A minibinder against a bacterial DUF4399 domain-containing protein

The binder covered a surface made mostly of loops on its target, a DUF4399 domain-containing protein from bacteria. Small alanine and glycine residues lay there among isoleucines, histidines and lysines.

Target sequence, possibly a single domain of the protein: MQKFKLKMLVLSMGLALAPSLATAGEHTGKDHTGPYFISPKNGETVSSTFTVVMGIEAMKVHKAGEIIEGTGHHHLIIDGAYVPEHKAVPADKQHIHFGKGQTETEVTLSPGKHTLTLQFANGIHQSYGKKMSTTIEVNVK

Starting binder, 93 residues: QSKEEQKKEVEELLKKLEKEFLKELKEVLEKKKPNEEEKVLLNFYRQISKHVDPDQFEKVYEIGSKYLEKGLTEENVKEMFREIENELLEAIQ

Folding the sequences together gives this model.
Amino acid sequence: MQKFKLKMLVLSMGLALAPSLATAGEHTGKDHTGPYFISPKNGETVSSTFTVVMGIEAMKVHKAGEIIEGTGHHHLIIDGAYVPEHKAVPADKQHIHFGKGQTETEVTLSPGKHTLTLQFANGIHQSYGKKMSTTIEVNVK
Amino acid sequence: QSKEEQKKEVEELLKKLEKEFLKELKEVLEKKKPNEEEKVLLNFYRQISKHVDPDQFEKVYEIGSKYLEKGLTEENVKEMFREIENELLEAIQ
């Protein structure tokens, strides 16, 4: 049975070279279950524009589109809670999708306290739930 | 496979999936299962993801998210499927 999958050339923003993970000791909460922030650290004061670097050990990062067991991709939620298991991650400005498998991004936020939540989800953006999420606070200058 | 055959396959697939979607949605609405509309949409995503490439799936997901936010009614679902069809047929050009 022939599938009519269409080829499209997608020019995604190039993946910046990630910093060496050898210096990522701050994710020492190695319960081995969920995603974690390589940068920034919980409680860190950051400039209005800063880089978020995301890690995960329990699953492999894979682009969106297909459901592949043991894989998923990152979502960054600004000032919001984790997405309950099996629920779709919203497609809005508060929920940033890294559907190309990105592991880092630049974020620009207004001054003050913000929460940042990482949420891992499968290939159709269905959340793996609270166990596959992590929340930190940052102070934006 | 010719472009005309590909377009016909897309149209036939989406007609089938729309019919299934509307049937499932009707059951959810008749049984007063609040917030179960999303499950109907997720079932559709699971089915369509097997037939489109990842970049096409992301466009389908964006369309579906827009209509979920508006609220899923029979009328809105038919509009959603028209938008999805246009997106997939345009890619065959």

The binder met these loops mainly with its second and third helices. All structures and effects on binding were computed, not measured, and may be mistaken. Each mutant was made from and compared with the reference, the best design up to that point.

Mutant 1. L42I+S65M changed binder Leu42 in helix 2, which rested on target Ala88, and Ser65 in helix 3, which grazed target Ala91. Predicted affinity rose, and both swaps entered the reference. Ile42 kept the Ala88 contact, while Met65 lay across both alanines. The longer, nonpolar methionine probably covered this patch better than serine, although neither swap was tested alone.

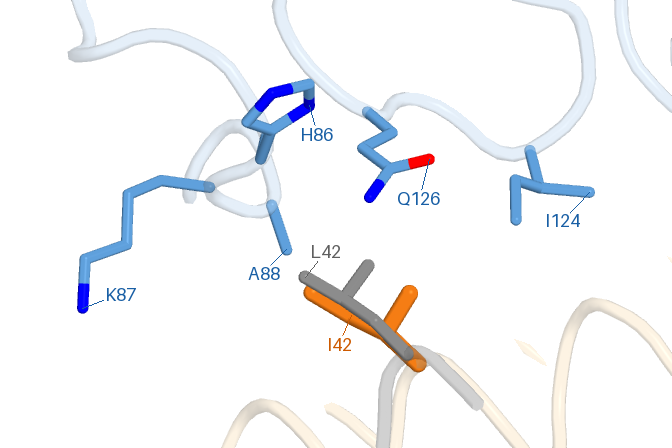
L42I near target Lys87, Ala88, Ile124 and Gln126, with the old side chain gray, the new one orange and target residues blue. These views use one predicted model apiece and draw its polar contacts as dashes; some don't hold up in repeat predictions, and the text doesn't count them.

Mutant 2. V10Q+L13W altered helix 1, where Val10 leaned on target Phe4 and Leu13 on target Met1. Predicted affinity stayed about level, and the reference was kept. The binder shifted, neither new residue held a steady target contact, and binder Ile42 reached target Gln126. The contacts between helix 1 and the target's N-terminus therefore seemed dispensable.

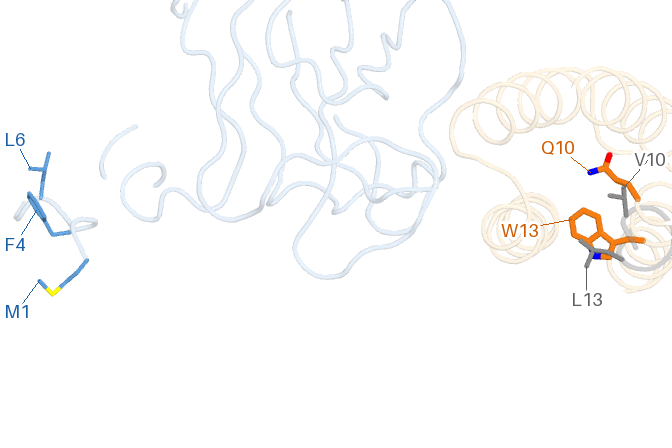
V10Q+L13W with target Met1, Phe4 and Leu6.

Mutant 3. E58D+L88I shortened Glu58 in helix 3, which both hydrogen-bonded to and packed against target His125, and replaced Leu88 in helix 4, which had no lasting target contact. The result was a predicted loss. Asp58 kept the hydrogen bond but not the packing, Ile88 stayed clear of the target, and binder Pro54 met target Ala64. Glutamate's extra methylene may have helped it lie against the histidine ring, though L88I could also have contributed.

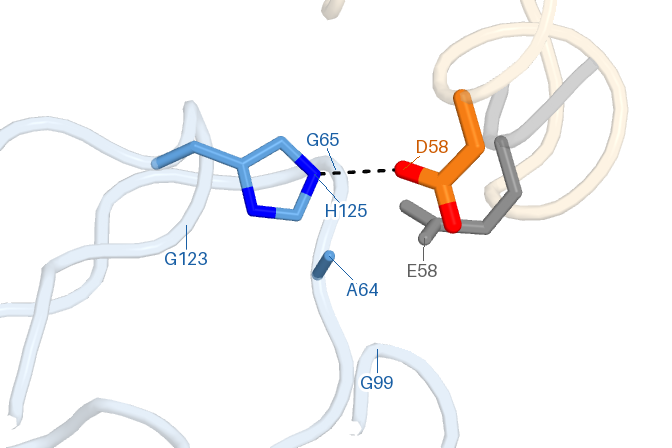
E58D beside target Ala64, Gly65 and His125.

Mutant 4. E38R+Y45H replaced two helix 2 residues: Glu38, hydrogen-bonded to the backbone of target Ala88, and Tyr45, seated on target Ile124. Predicted affinity fell sharply. The binder could not be placed reliably, so no new contacts could be read. A positive charge near target Lys87 and a smaller, more polar ring over Ile124 were both plausible causes.

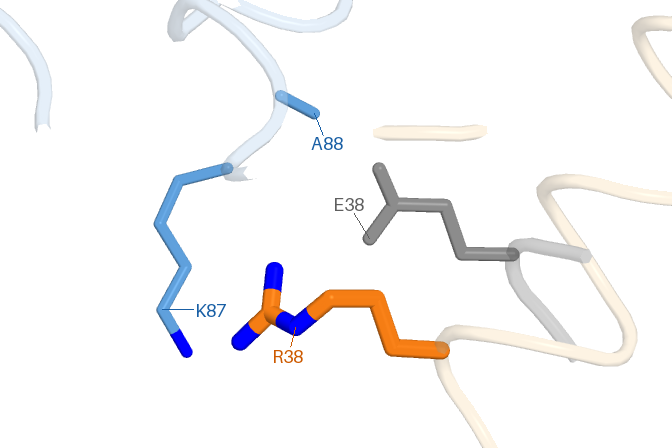
E38R with target Lys87 and Ala88.

Mutant 5. R46H+K50Y also lay in helix 2. Arg46 had touched target Ile67 and hydrogen-bonded to target Gln126, while the backbone of Lys50 bonded to target Lys5. A large predicted loss followed. The binder adopted a different pose, with His46 bonded to the backbone of target Val89 and against target Ala91 and His125, and Tyr50 against target Ala64, Ile124 and His125. These contacts apparently could not replace the original arrangement.

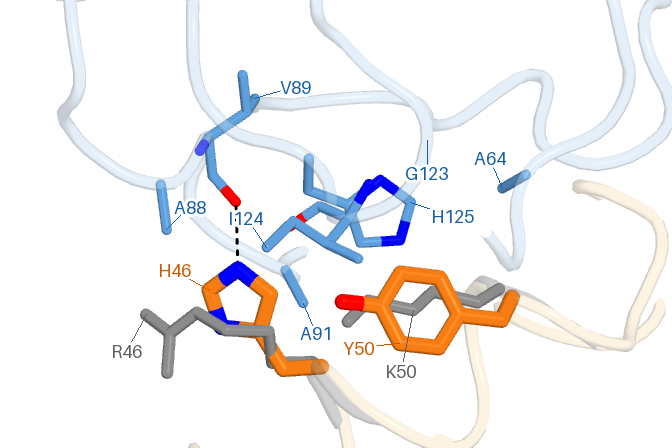
R46H+K50Y among target Ala64, Val89, Ala91, Ile124 and His125.

Mutant 6. Y45M+M65V exchanged the binder tyrosine on target Ile124 and the methionine spanning target Ala88 and Ala91. The predicted loss was large, and no trustworthy pose emerged. Methionine lacks tyrosine's flat face and valine lacks methionine's reach, so either swap could have left a nonpolar patch poorly covered.

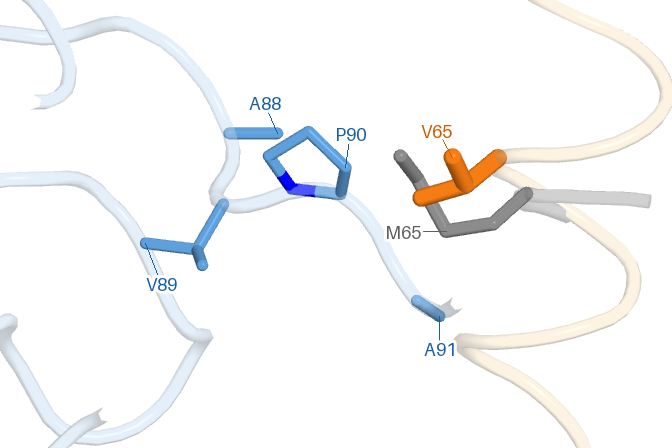
M65V near target Ala88, Val89, Pro90 and Ala91.

Mutant 7. E9R+L88K put positive charges at Glu9 in helix 1, which only brushed target Phe4, and at binder Leu88, which had no steady partner on the target. Predicted affinity fell steeply, and the binder's position became uncertain. The old contacts did not explain this. One possibility was that lysine in place of leucine disturbed the binder's own helical packing.

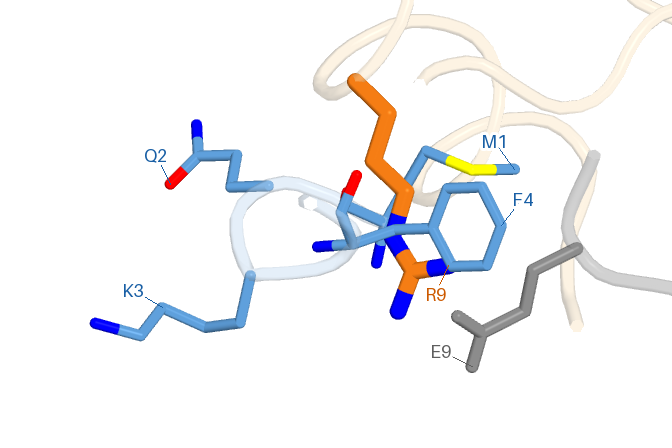
E9R with target Met1, Gln2, Lys3 and Phe4.

Mutant 8. E38F+I42L acted on two binder residues at target Ala88: Glu38, bonded to its backbone, and Ile42, packed against it. The pair gave a large predicted loss. Phe38 rested on target Lys87 without the hydrogen bond, and Leu42 touched target Ala88 and Gln126. Binder Val10 and Leu13 picked up target Leu6 and Phe4, respectively. The missing hydrogen bond was a likely cost, but the return to leucine could not be excluded.

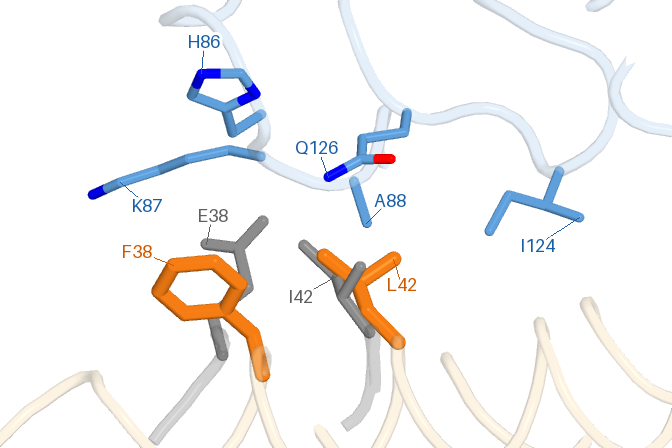
E38F+I42L beside target Lys87, Ala88 and Gln126.

Mutant 9. Q6M+I42F replaced Gln6 in helix 1, which made no steady target contact, and enlarged Ile42, which sat on target Ala88. Predicted affinity fell far below that of the reference. Met6 found no partner, while Phe42 reached target Ala88, Ile124 and Gln126. Despite its wider reach, the ring may have been too bulky to sit comfortably between these loops.

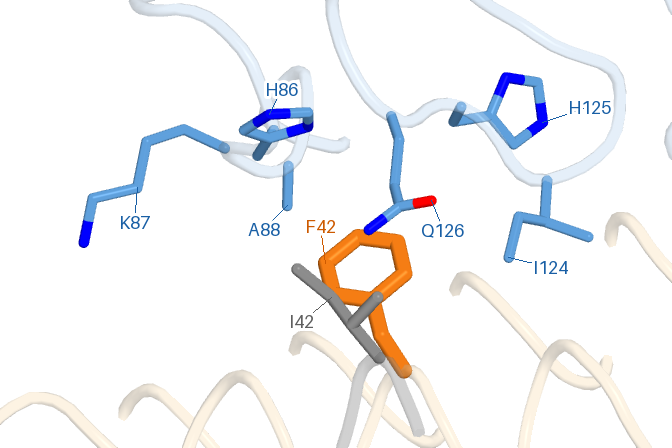
I42F among target Ala88, Ile124 and Gln126.

Mutant 10. H51F+F57V changed His51 in helix 2, which touched target Met1 and bonded to its backbone, and Phe57 in helix 3, which lay on target Gly65 and Ile124. A large predicted loss resulted, with no dependable pose. Glycine leaves the backbone open to a flat ring, which valine probably could not imitate. Removing the histidine may also have mattered.

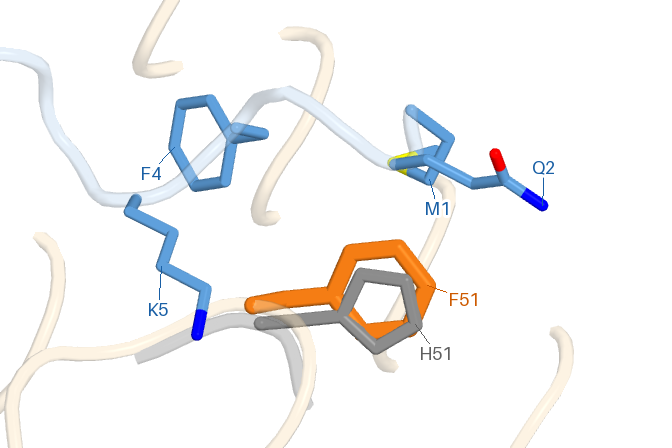
H51F with target Met1, Gln2, Phe4 and Lys5.

Mutant 11. E9D+K50A shortened binder Glu9, in faint contact with target Phe4, and Lys50, whose backbone bonded to target Lys5. Predicted affinity was essentially unchanged, so neither swap was kept. The pose shifted, and neither Asp9 nor Ala50 held on to the target. As in mutant 2, contacts with the target's N-terminus appeared to count for little.

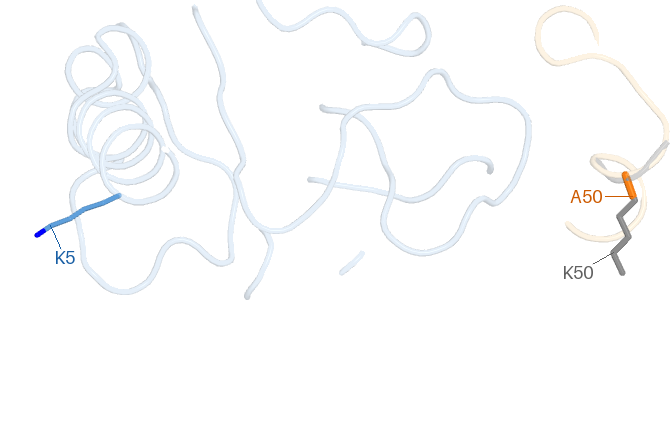
K50A near target Lys5.

Mutant 12. Q47N+D53Q altered Gln47 in helix 2 and Asp53 in the following loop, neither in steady contact with the target. The outcome was a predicted gain, and this mutant became the reference. The new residues also stayed off the target, but the binder shifted and its Pro54 no longer packed against target Lys63. The contacts did not account for the gain, which may have come indirectly from the binder's shape or charge.

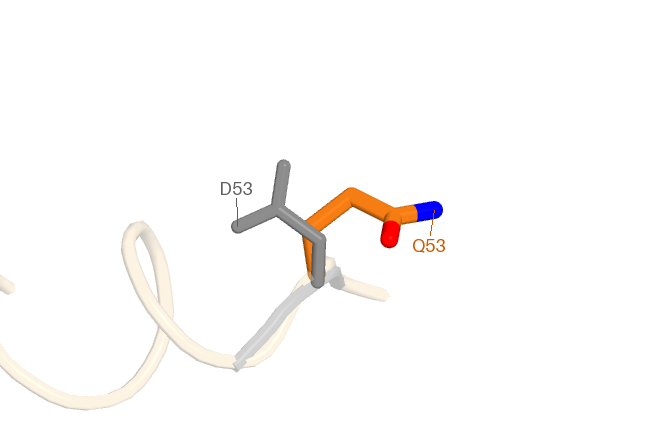
D53Q, with no target residue near enough to be drawn.

Mutant 13. E38Q+L88F neutralized binder Glu38, which lay against target Lys87 and bonded to the backbone of target Ala88, and enlarged binder Leu88, which sat outside the interface. Predicted affinity fell. In a shifted pose, Gln38 kept both interactions and also packed against Ala88, while Phe88 reached target Phe4. A negative charge beside Lys87 may thus have mattered beyond the hydrogen bond, although L88F was another candidate.

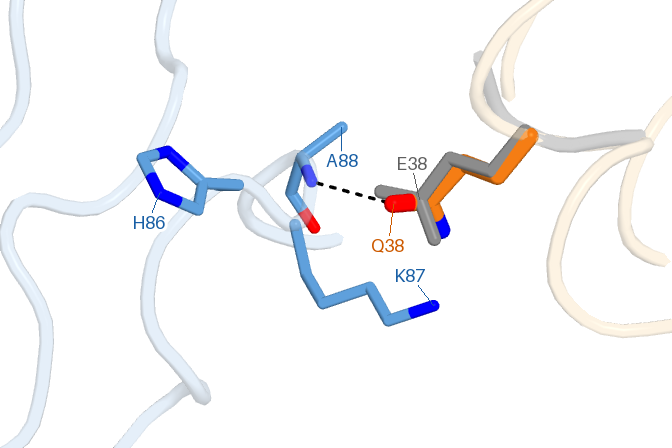
E38Q beside target His86, Lys87 and Ala88.

Mutant 14. N35D+E58Q changed binder Asn35, a loop residue without a steady target contact, and Glu58, bonded to and resting on target His125. This brought a large predicted loss. Asp35 just reached target Lys87, and Gln58 kept the hydrogen bond but lost the packing, as aspartate had. Mutants 3 and 14 together suggested that His125 favored both the length and the charge of glutamate, though each carried a second swap.

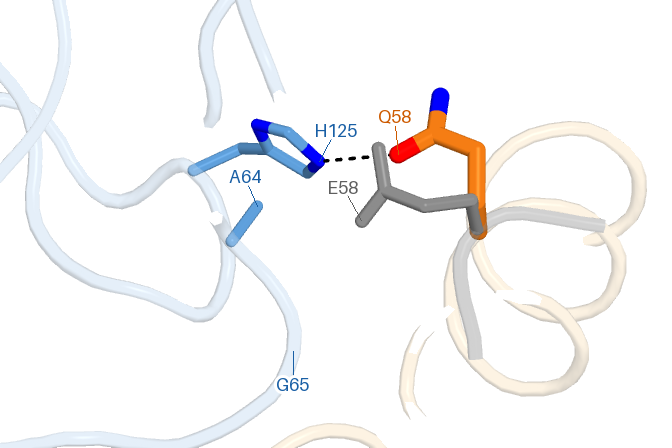
E58Q with target Ala64, Gly65 and His125.

Mutant 15. E37I+F57A replaced Glu37 in helix 2, which had no regular target partner, and Phe57, which covered target Gly65 and Ile124. Predicted affinity fell a long way. Neither new residue engaged the target, and the binder moved. Its Glu38, Ile42 and Tyr45 gained interactions with target Ala88, Ile124 and His125, respectively, but Arg46 lost its bond to target Gln126 and Glu58 its packing on His125. The phenyl ring had probably helped to seat the whole interface.

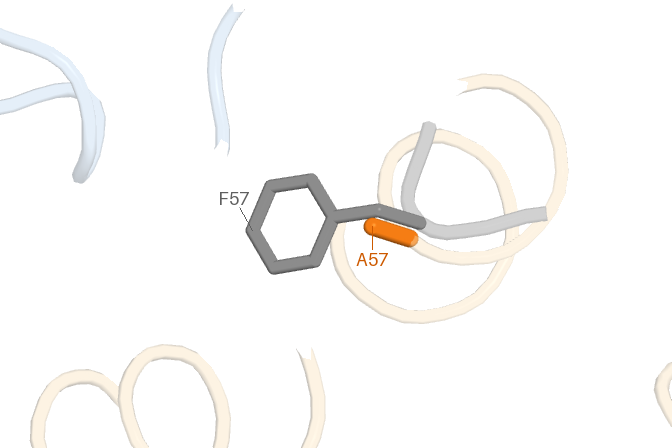
F57A, with no target residue within drawing range.

Mutant 16. P54A+E69P changed two helix 3 residues: Pro54, which skimmed target Lys63, Ala64 and Gly65, and Glu69, which had no steady target contact. There was a large predicted loss. Ala54 only grazed Ala64, and Pro69 stayed off the target. As the pose shifted, binder Tyr61 gained target Ala91 and His97, while Ile42 left target Ala88 and Phe57 left Gly65. Proline often suits the start of a helix but distorts later turns, so either swap could have unsettled helix 3.

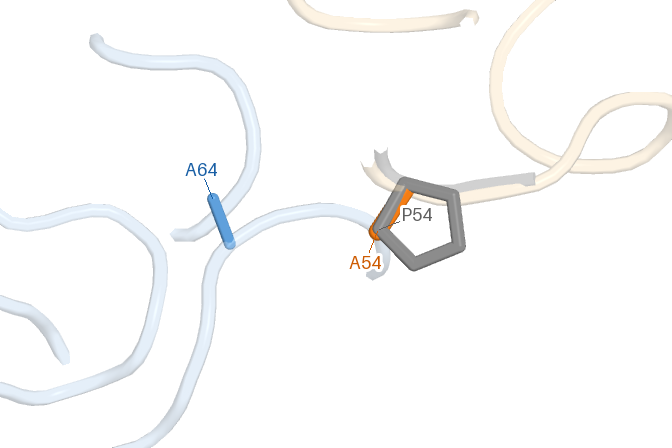
P54A near target Ala64.

Mutant 17. E37I+M65L swapped binder Glu37, outside the interface, and Met65, which stretched over target Ala88 and Ala91. Predicted affinity fell substantially. The pose shifted, Ile37 made no steady contact, and Leu65 sat on target Pro90 and Ala91. With mutant 6, this suggested that unbranched methionine fitted the alanines better than branched side chains. However, E37I had also been part of the large predicted loss in mutant 15 and could have carried its own cost.

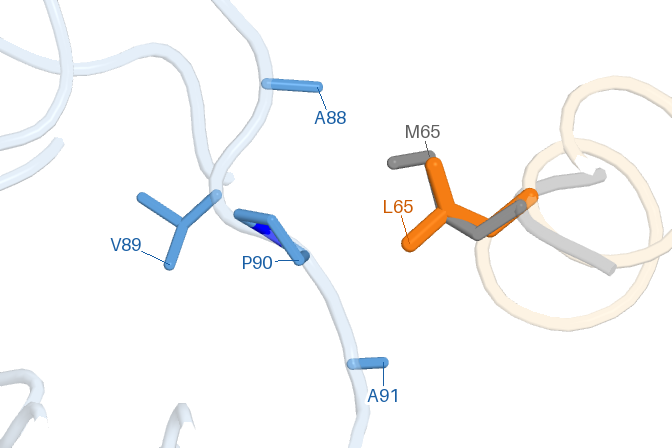
M65L beside target Ala88, Val89, Pro90 and Ala91.

Mutant 18. L29M+P54W replaced Leu29 in helix 1, which had no lasting target contact, and Pro54, lightly touching target Lys63, Ala64 and Gly65. The swaps produced a predicted loss. Met29 stayed off the target, and Trp54 lay against target Lys63 and Lys100. In the shifted pose, binder Ser49 bonded to the Gly65 backbone and Tyr61 gained target Ala91 and His97, but Ile42 and Glu58 lost their packing on target Ala88 and His125, respectively. The bulky indole may have gained edge contacts at the expense of central ones.

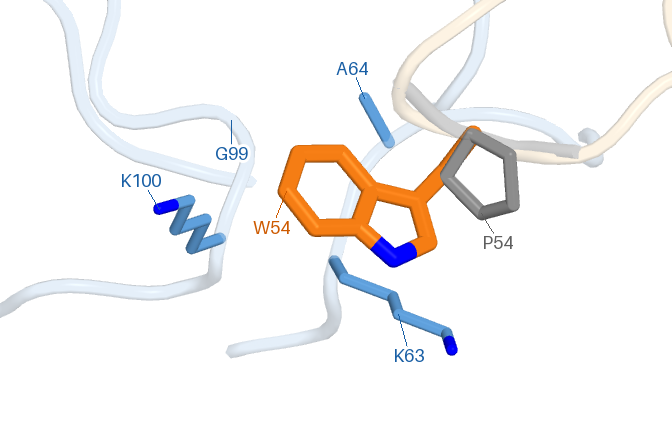
P54W among target Lys63, Ala64, Gly99 and Lys100.

The best design was mutant 12, which carried L42I+Q47N+D53Q+S65M and showed a large predicted gain over the start, with a confidently modelled interface.

Final binder: QSKEEQKKEVEELLKKLEKEFLKELKEVLEKKKPNEEEKVLINFYRNISKHVQPDQFEKVYEIGMKYLEKGLTEENVKEMFREIENELLEAIQ

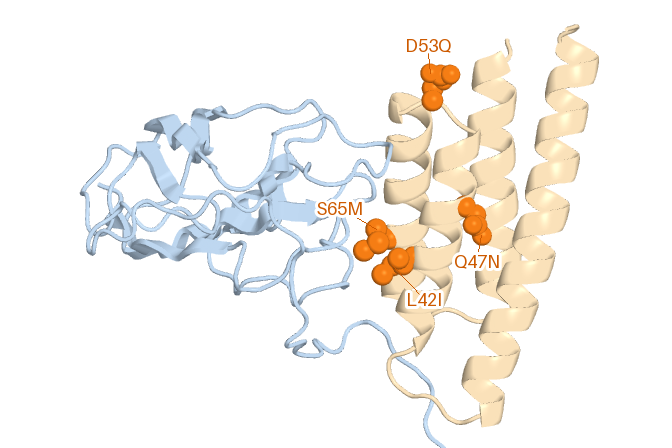
The final complex, with the target pale blue, the binder pale orange and side chains that differ from the start as orange spheres.

Against the target loop from Lys87 to Ala91, the predictions favored a glutamate at binder position 38, next to Lys87 and bonded to the Ala88 backbone. They also favored a medium-sized aliphatic residue such as isoleucine at 42 and a flexible methionine at 65, spanning Ala88 and Ala91. Binder Tyr61, which was never varied, bonded to the backbone of target Val89 and bridged target Ala88 and His125.

Around target Ile124, His125 and Gln126, the predictions favored aromatic rings at binder positions 45 and 57 to cover Ile124, with Phe57 also lying on target Gly65. A full-length glutamate at 58 suited His125, and an arginine at 46 reached Gln126. Away from the interface, binder Asn47 and Gln53 were favored as a pair, for reasons the contacts did not reveal.

The predictions argued against removing the negative charge at binder positions 38 or 58, shrinking the aromatics, adding large rings at 42 or 54, or placing proline late in helix 3. Every mutant that altered binder Glu37 or Leu88 also showed a predicted loss, whereas contacts with the target's N-terminus seemed to offer little. Because all swaps came in pairs, each single-position preference remained an inference.